# Fitting a nanobody to the acidic face of a ferredoxin domain

How does a binder grip a surface crowded with carboxylates? Acidic side chains are costly to pull out of water unless they receive hydrogen bonds or a countercharge in return. This site, on a 2Fe-2S ferredoxin-type domain-containing protein from an unclassified Halobacteriovorax, mixes many of them with a few aliphatic residues and a lysine. The binder is a 122-residue nanobody. All structures and binding effects described here are predicted by computation, and none has been measured.

Target sequence: MPTVSLVQVTENGELIDEETLSFEIEAGENLWVGLELAGHVLPSGCLAGSCGTCRINVLEGSDNLSKLSVIENDTVEHIKGSYKEAYGETWLEGKEIRLSCRAKVTGDVKIHILKK

Starting nanobody: QVQLQESGGGSVQPGGSLTLSCAASGYTFKLRSYGWFRQAPGKENEGVAAIGSLGGKTTYADSVKGRFTISRDNAKDTVYLRMNSLKPEDTAIYYCASGHSYLLRARFYKYWGQGTQVTVSS

Numbering runs sequentially along each chain, without an antibody scheme. Both chains have a K110, so target residues are marked as such throughout, and all others belong to the nanobody.

At the outset, CDR1 lies by target D17 and E18, CDR2 meets target E60, and CDR3 stretches from target V7 and L15 to target E93 and G94. Each mutant is compared with the working design, the best so far, which is initially the starting nanobody.

## CDR1, CDR2 and position 100 around target K110

Q: Does L31D disrupt the nanobody's association with the target?

A: No, predicted association is essentially unaffected, and the swap is not kept. This CDR1 position hydrogen-bonds to target K110 through its backbone, which either residue can do. Aspartate adds contact with target T20, to no evident benefit here.

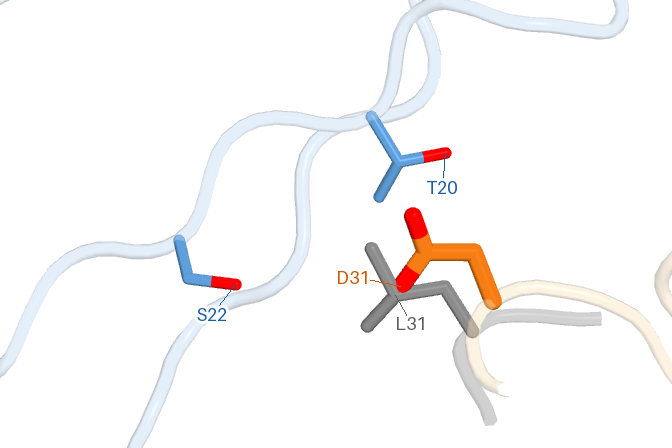
L31D beside target T20 and S22, with the old side chain in gray, the new one in orange and target residues in blue. These views use one predicted model apiece and draw its polar contacts as dashes; a bond that most other predictions lack is treated as absent in the text.

Q: Quick check on G56S with H100N: gain, loss, or wash?

A: A predicted loss. Position 56 in CDR2 has no lasting target contact as either residue. In CDR3, H100 rests against target V7, L15, D17 and K110. Asparagine keeps a hydrogen bond to target K110 and adds one to target D17, but leaves target V7, while F108 comes off target G94. This pair alone cannot show which swap is responsible.

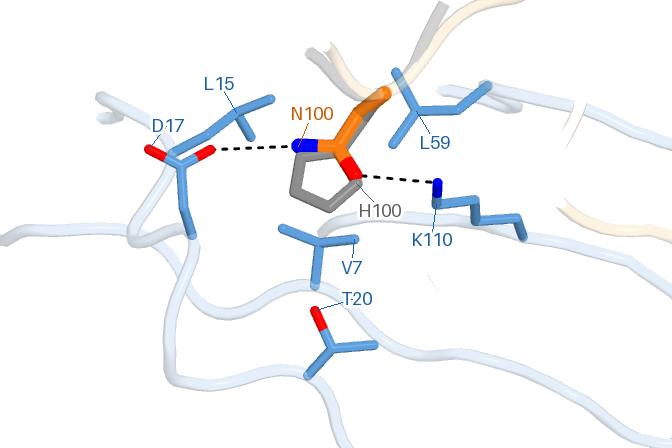
H100N among target V7, L15, D17, T20, L59 and K110.

Q: Would Y27N with G52K be considered an affinity-maturing change?

A: No, predicted affinity erodes sharply, and the mutant cannot be placed reliably on the target. Y27 in CDR1 normally leans on target E18, and G52 in CDR2 just grazes target E60. Losing the ring may hurt, or lysine may not fit where glycine sits, but the effects are not separated.

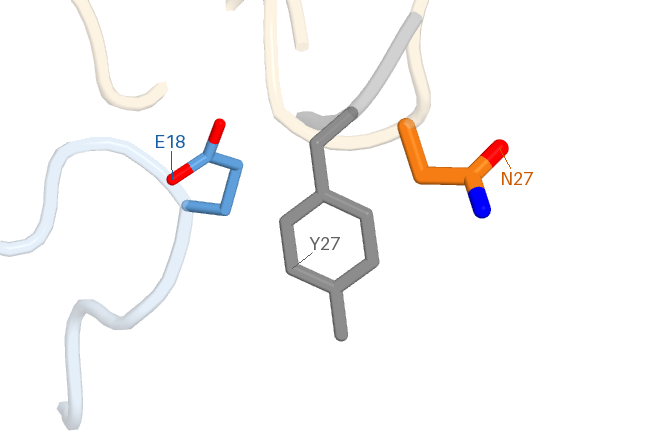
Y27N near target E18, overlaid on the working design's pose.

Q: Does H100N on its own disrupt association?

A: Yes, modelled association weakens, so H100 stays. Asparagine hydrogen-bonds to target D17 and K110 and touches target L59, but gives up target V7 and L15. Extra polar bonding apparently cannot replace a ring lying against those nonpolar side chains.

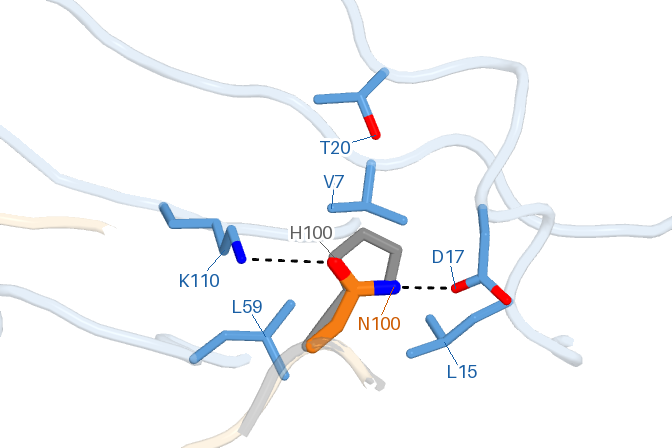
The single swap H100N, with target V7, L15, D17, L59 and K110.

Q: Is S53E a gain, a loss, or a wash?

A: A large predicted loss, with no dependable bound arrangement. S53 in CDR2 hydrogen-bonds to target E60 through both backbone and side chain, and also to target K110. Glutamate probably crowds this network and sets a negative charge against target E60.

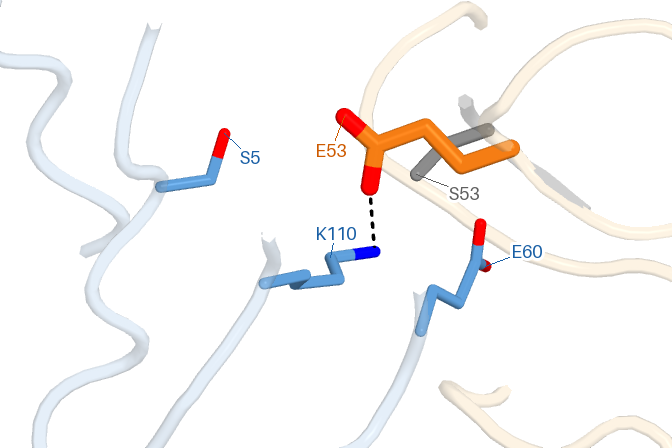
S53E with target S5, E60 and K110.

Q: Would H100R with R105K mature affinity?

A: No, computed affinity falls. R100 still covers target V7 and L15, and hydrogen-bonds to target T20 and the backbone of target D17. K105 preserves the CDR3 salt bridge to target E93. Elsewhere, Q1 bonds to target E18 and K57 pairs with target D63, though F108 leaves target G94. With so much retained or added, the contacts do not readily explain the decline.

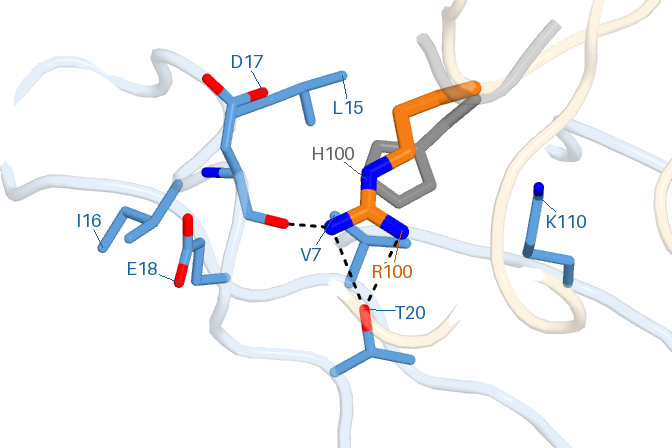
H100R amid target V7, L15, D17, T20 and K110.

## The acidic rim and target G94

Q: Do L31D, R32Y, L103Y and K110D together disrupt association?

A: Yes, predicted association is severely disrupted, and no convincing complex forms. R32 and the nanobody's K110 both normally make salt bridges to target D17, while L103 touches target G94. Removing both positive charges and adding acids near an acidic loop is a plausible cause, though no swap can be blamed individually.

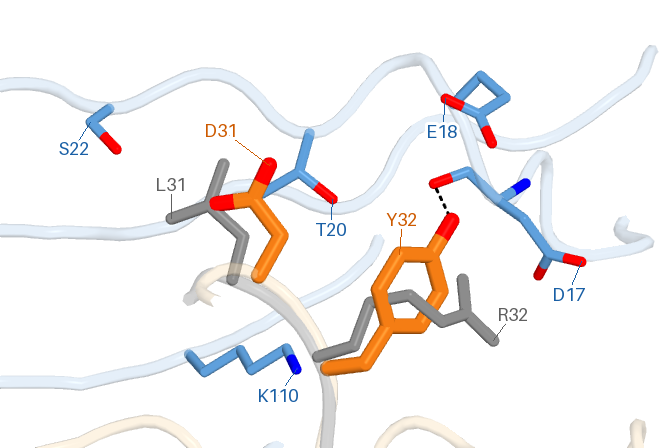
R32Y and L31D near target D17, E18, T20 and K110.

Q: Quick check on L54I, K57R, S101Q and L103Y: gain, loss, or wash?

A: A predicted gain, and all four enter the working design. In CDR2, I54 keeps leucine's contacts with target E60, D108, V109 and K110, and R57 turns a glancing approach to target D63 into a salt bridge. In CDR3, Q101 reaches target L59 and hydrogen-bonds to the backbone of target G94, where serine has no steady partner. Y103 stays on target G94, and H100 gains a backbone hydrogen bond to target K110. Longer reach may help, but the credit belongs to the set.

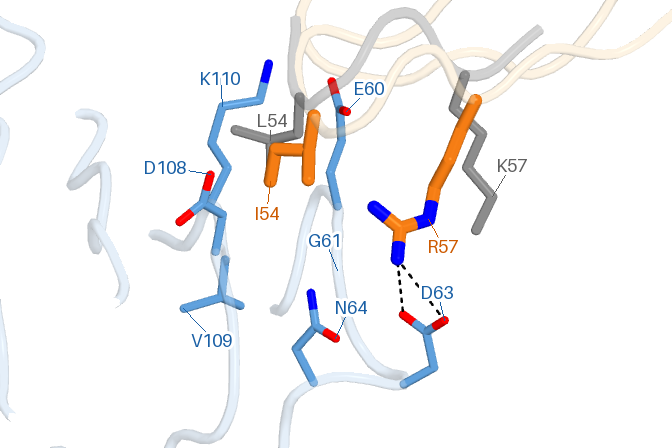
L54I and K57R with target E60, D63, D108, V109 and K110.

Q: Would Y111F count as affinity-maturing?

A: No, predicted affinity stays flat, and tyrosine is retained. Phenylalanine loses the hydrogen bond to target D17 but still lies against that residue, suggesting that this CDR3 hydroxyl contributes little.

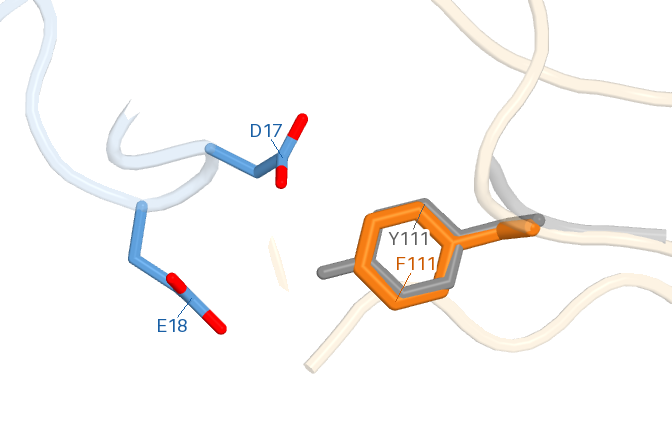
Y111F beside target D17 and E18.

Q: Does combining G52Q, I54L, Y102L and Y103I disrupt association?

A: Yes, association is expected to weaken. Q52 gains contact with target E60, and L54 matches isoleucine's contacts. However, L102 leaves target E60 and only brushes target L59, I103 scarcely reaches target G94, and R107 loses its bond to the backbone of target E93. The shorter aliphatic side chains may fail to fill the tyrosines' space.

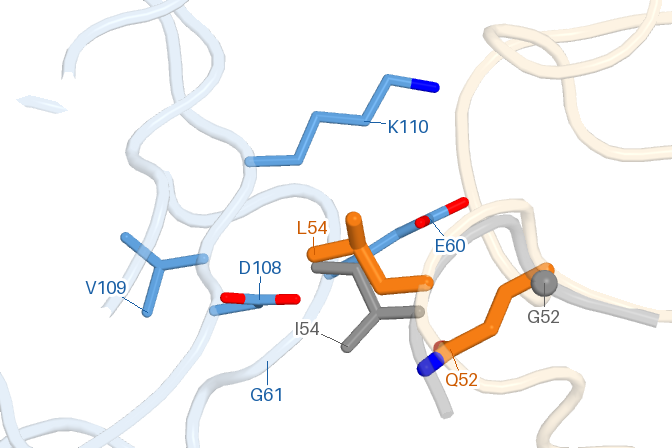
I54L and G52Q near target E60, D108, V109 and K110.

Q: Is L31V a gain, a loss, or a wash?

A: A wash in the prediction, so leucine stays. In this working design L31 touches target T20 and bonds through its backbone to target K110, and the smaller valine does both. I54 loses contact with target K110 at no apparent cost.

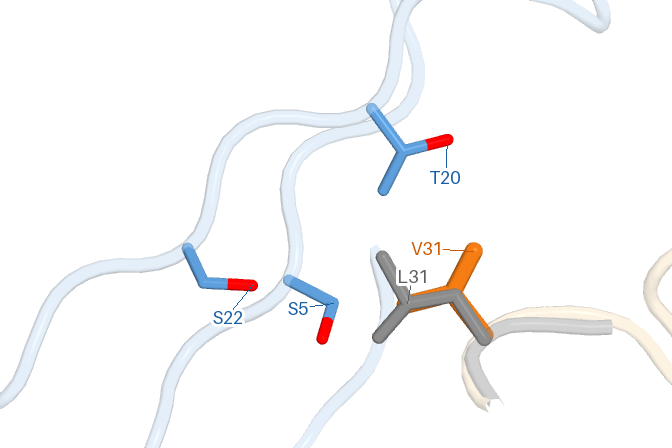
L31V with target S5, T20 and S22.

## Around target E60

Q: Would Y102M be an affinity-maturing swap?

A: No, it erodes predicted affinity severely. Y102 in CDR3 lies against target E60, which methionine hardly reaches, and a hydrogen bond gained between S33 and target E60 does not compensate. Since this is a lone swap, it points to the tyrosine itself, perhaps because a broad, rigid ring supports the interface better than a flexible chain.

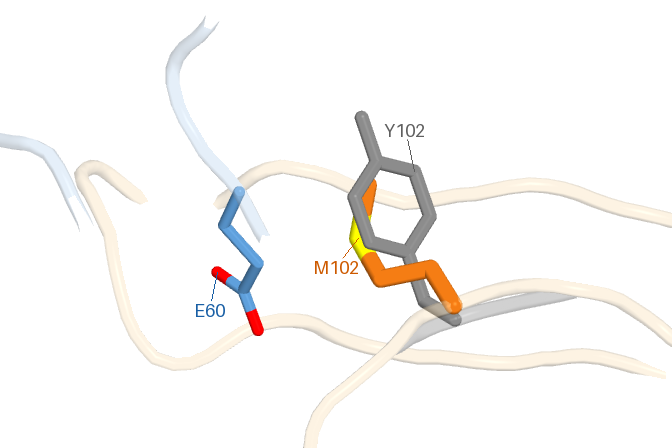
Y102M beside target E60.

Q: Do S53D, I54Q, R57W and F108N disrupt association?

A: Yes, modelled association suffers greatly, leaving no trustworthy placement. The original residues supply hydrogen bonds to target E60, packing along target D108 to K110, a salt bridge to target D63 and cover for target G94. An acid at position 53 echoes S53E, although any of the four swaps could contribute.

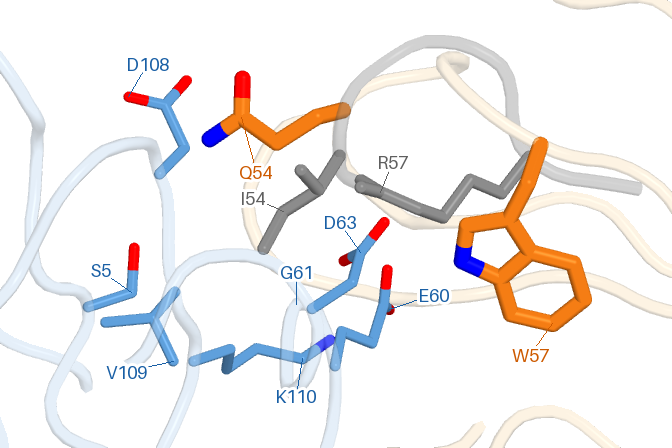
I54Q and R57W overlaid on the working design's pose, near target E60, D63, D108, V109 and K110.

## From target T20 across to target E93

Q: Quick check on L31D in the current working design: gain, loss, or wash?

A: A predicted gain, and D31 is carried forward. Both residues touch target T20 and make the backbone hydrogen bond to target K110, so the contacts leave the improvement unexplained. The same swap is neutral in the starting nanobody, which suggests that its value depends on the surrounding sequence.

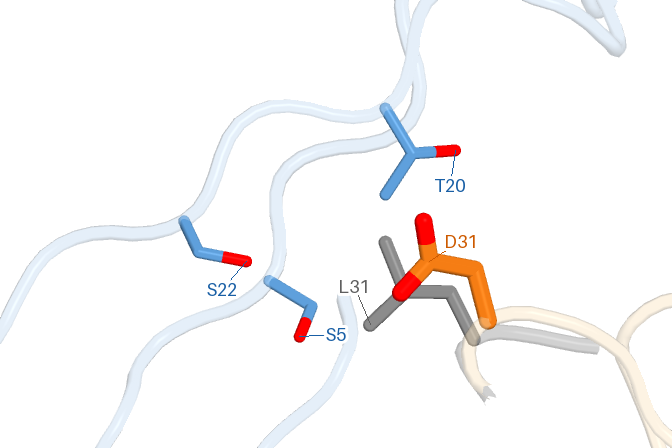
L31D near target S5, T20 and S22.

Q: Would R107K mature affinity?

A: No, computed affinity holds level, and arginine stays. Lysine preserves this CDR3 position's salt bridge to target E93 and its hydrogen bond to the backbone of target T90. It gives up packing and a backbone bond at target E93, so the positive charge and its reach seem to matter most.

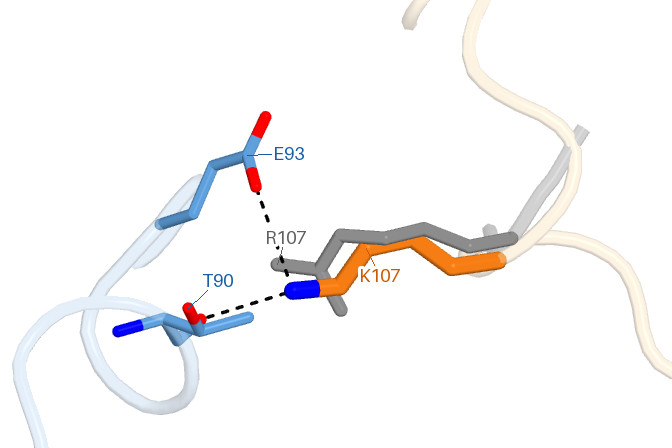
R107K with target T90 and E93.

Q: Does Y103T disrupt association?

A: Yes, predicted association is weaker. Tyrosine covers target G94, where the lack of a side chain lets a ring approach the backbone, whereas threonine makes no persistent contact. H100 also loses target L59 and its side-chain bond to target K110, and F108 leaves target E93. Although S33 gains a bond to target E60, CDR3 appears to sit less snugly.

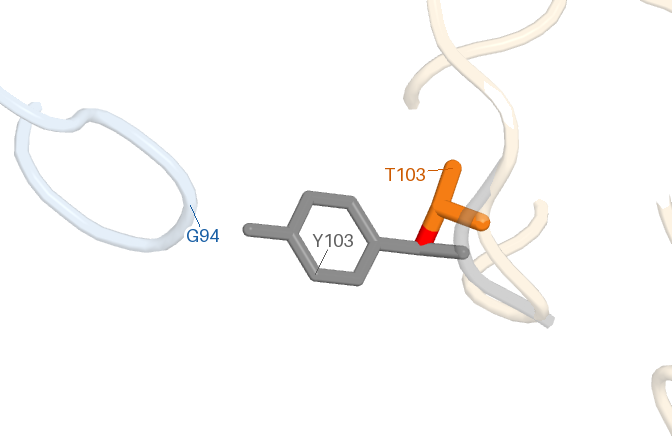
Y103T beside target G94.

Q: Is Y27N with R107Q a gain, a loss, or a wash?

A: A computed loss. N27 only skims target D17 and E18, on which tyrosine rests. Neutral Q107 forfeits the salt bridge to target E93 and the bonds to the target backbone at T90 and E93, and F108 slips off target E93 too. Either swap could account for the result.

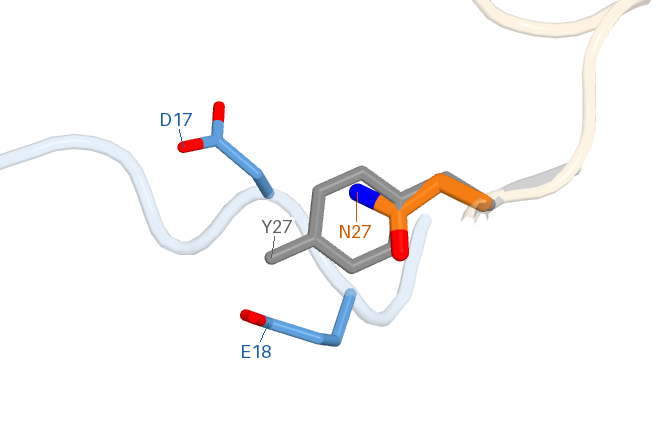
Y27N with target D17 and E18.

Q: Would I54M, Y102K, R107S and Y111G together mature affinity?

A: No, predicted affinity drops steeply. M54 retains isoleucine's contacts, but K102 lets go of target E60, S107 of target T90 and E93, and G111 of target D17. D31, S53 and H100 also lose contacts. The damage probably centres on CDR3, where even a positive charge at position 102 finds no acidic partner.

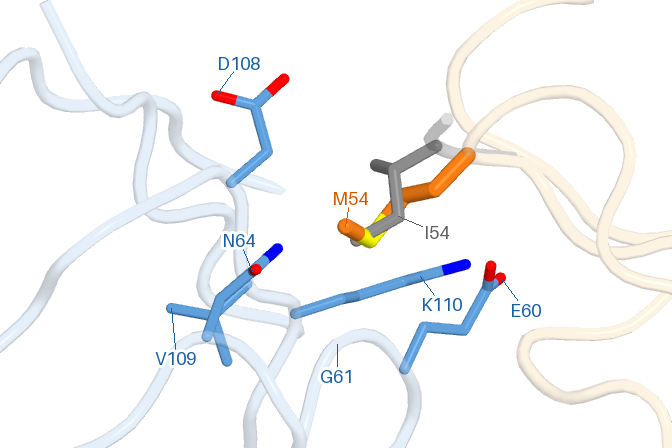
I54M among target E60, N64, D108, V109 and K110.

Q: Does R57K with H100W disrupt association?

A: No, predicted association is promoted, and both swaps are kept. W100 spreads over target V7, L15, T20 and L59, retaining the backbone hydrogen bond to target K110 while giving up the side-chain one. D31 gains a hydrogen bond to target T20, and S33 to target E60. K57 loses the salt bridge to target D63, so the larger ring is the likelier source of the gain, though it is not tested alone.

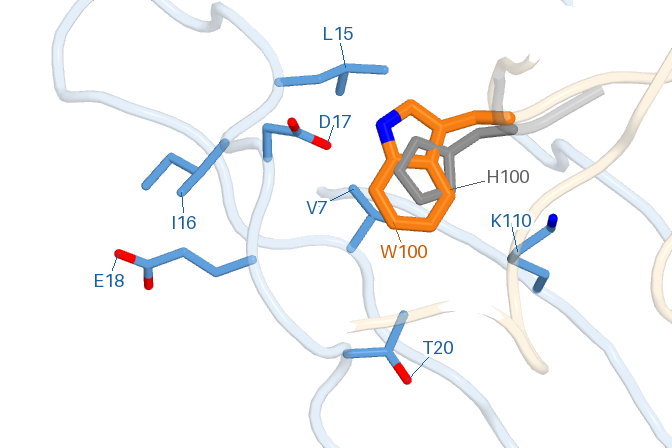
H100W with target V7, L15, D17, T20 and K110.

## The interface as a whole

The best design carries L31D, L54I, H100W, S101Q and L103Y, with position 57 back to lysine. It is predicted to bind far better than the starting nanobody, and its interface is modelled with confidence.

Final nanobody: QVQLQESGGGSVQPGGSLTLSCAASGYTFKDRSYGWFRQAPGKENEGVAAIGSIGGKTTYADSVKGRFTISRDNAKDTVYLRMNSLKPEDTAIYYCASGWQYYLRARFYKYWGQGTQVTVSS

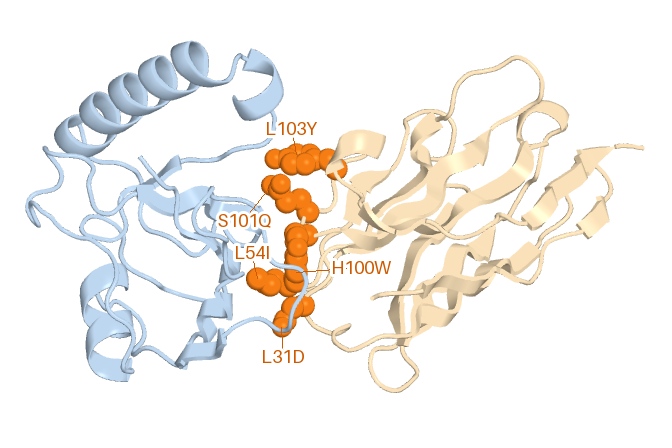
The whole final complex, with the target in pale blue, the nanobody in pale orange and side chains that differ from the start as orange spheres.

The predictions favor aromatic CDR3 side chains flanked by well-placed polar and positive groups. Position 100 appears to want a ring over target V7, L15 and L59, with tryptophan in the best design. Single swaps support tyrosine at position 102 against target E60 and at position 103 against target G94. Q101, which reaches the target backbone, belongs to a favorable set.

In CDR2, the predictions favor a small, neutral hydrogen-bonding residue at position 53, beside an aliphatic one at position 54. Around the rim, the best design pairs R32 with target D17, and R105 and R107 with target E93. Lysine serves about as well at position 107, as does phenylalanine at position 111, and the salt bridge to target D63 seems dispensable.

The changes to avoid are an acid at position 53, loss of the rings at positions 100, 102 and 103, and probably removal of the positive charges facing target D17 and E93. Charge still has to be judged locally: even on this acidic face, aspartate at position 31, beside target T20, improves predicted binding in a suitable background.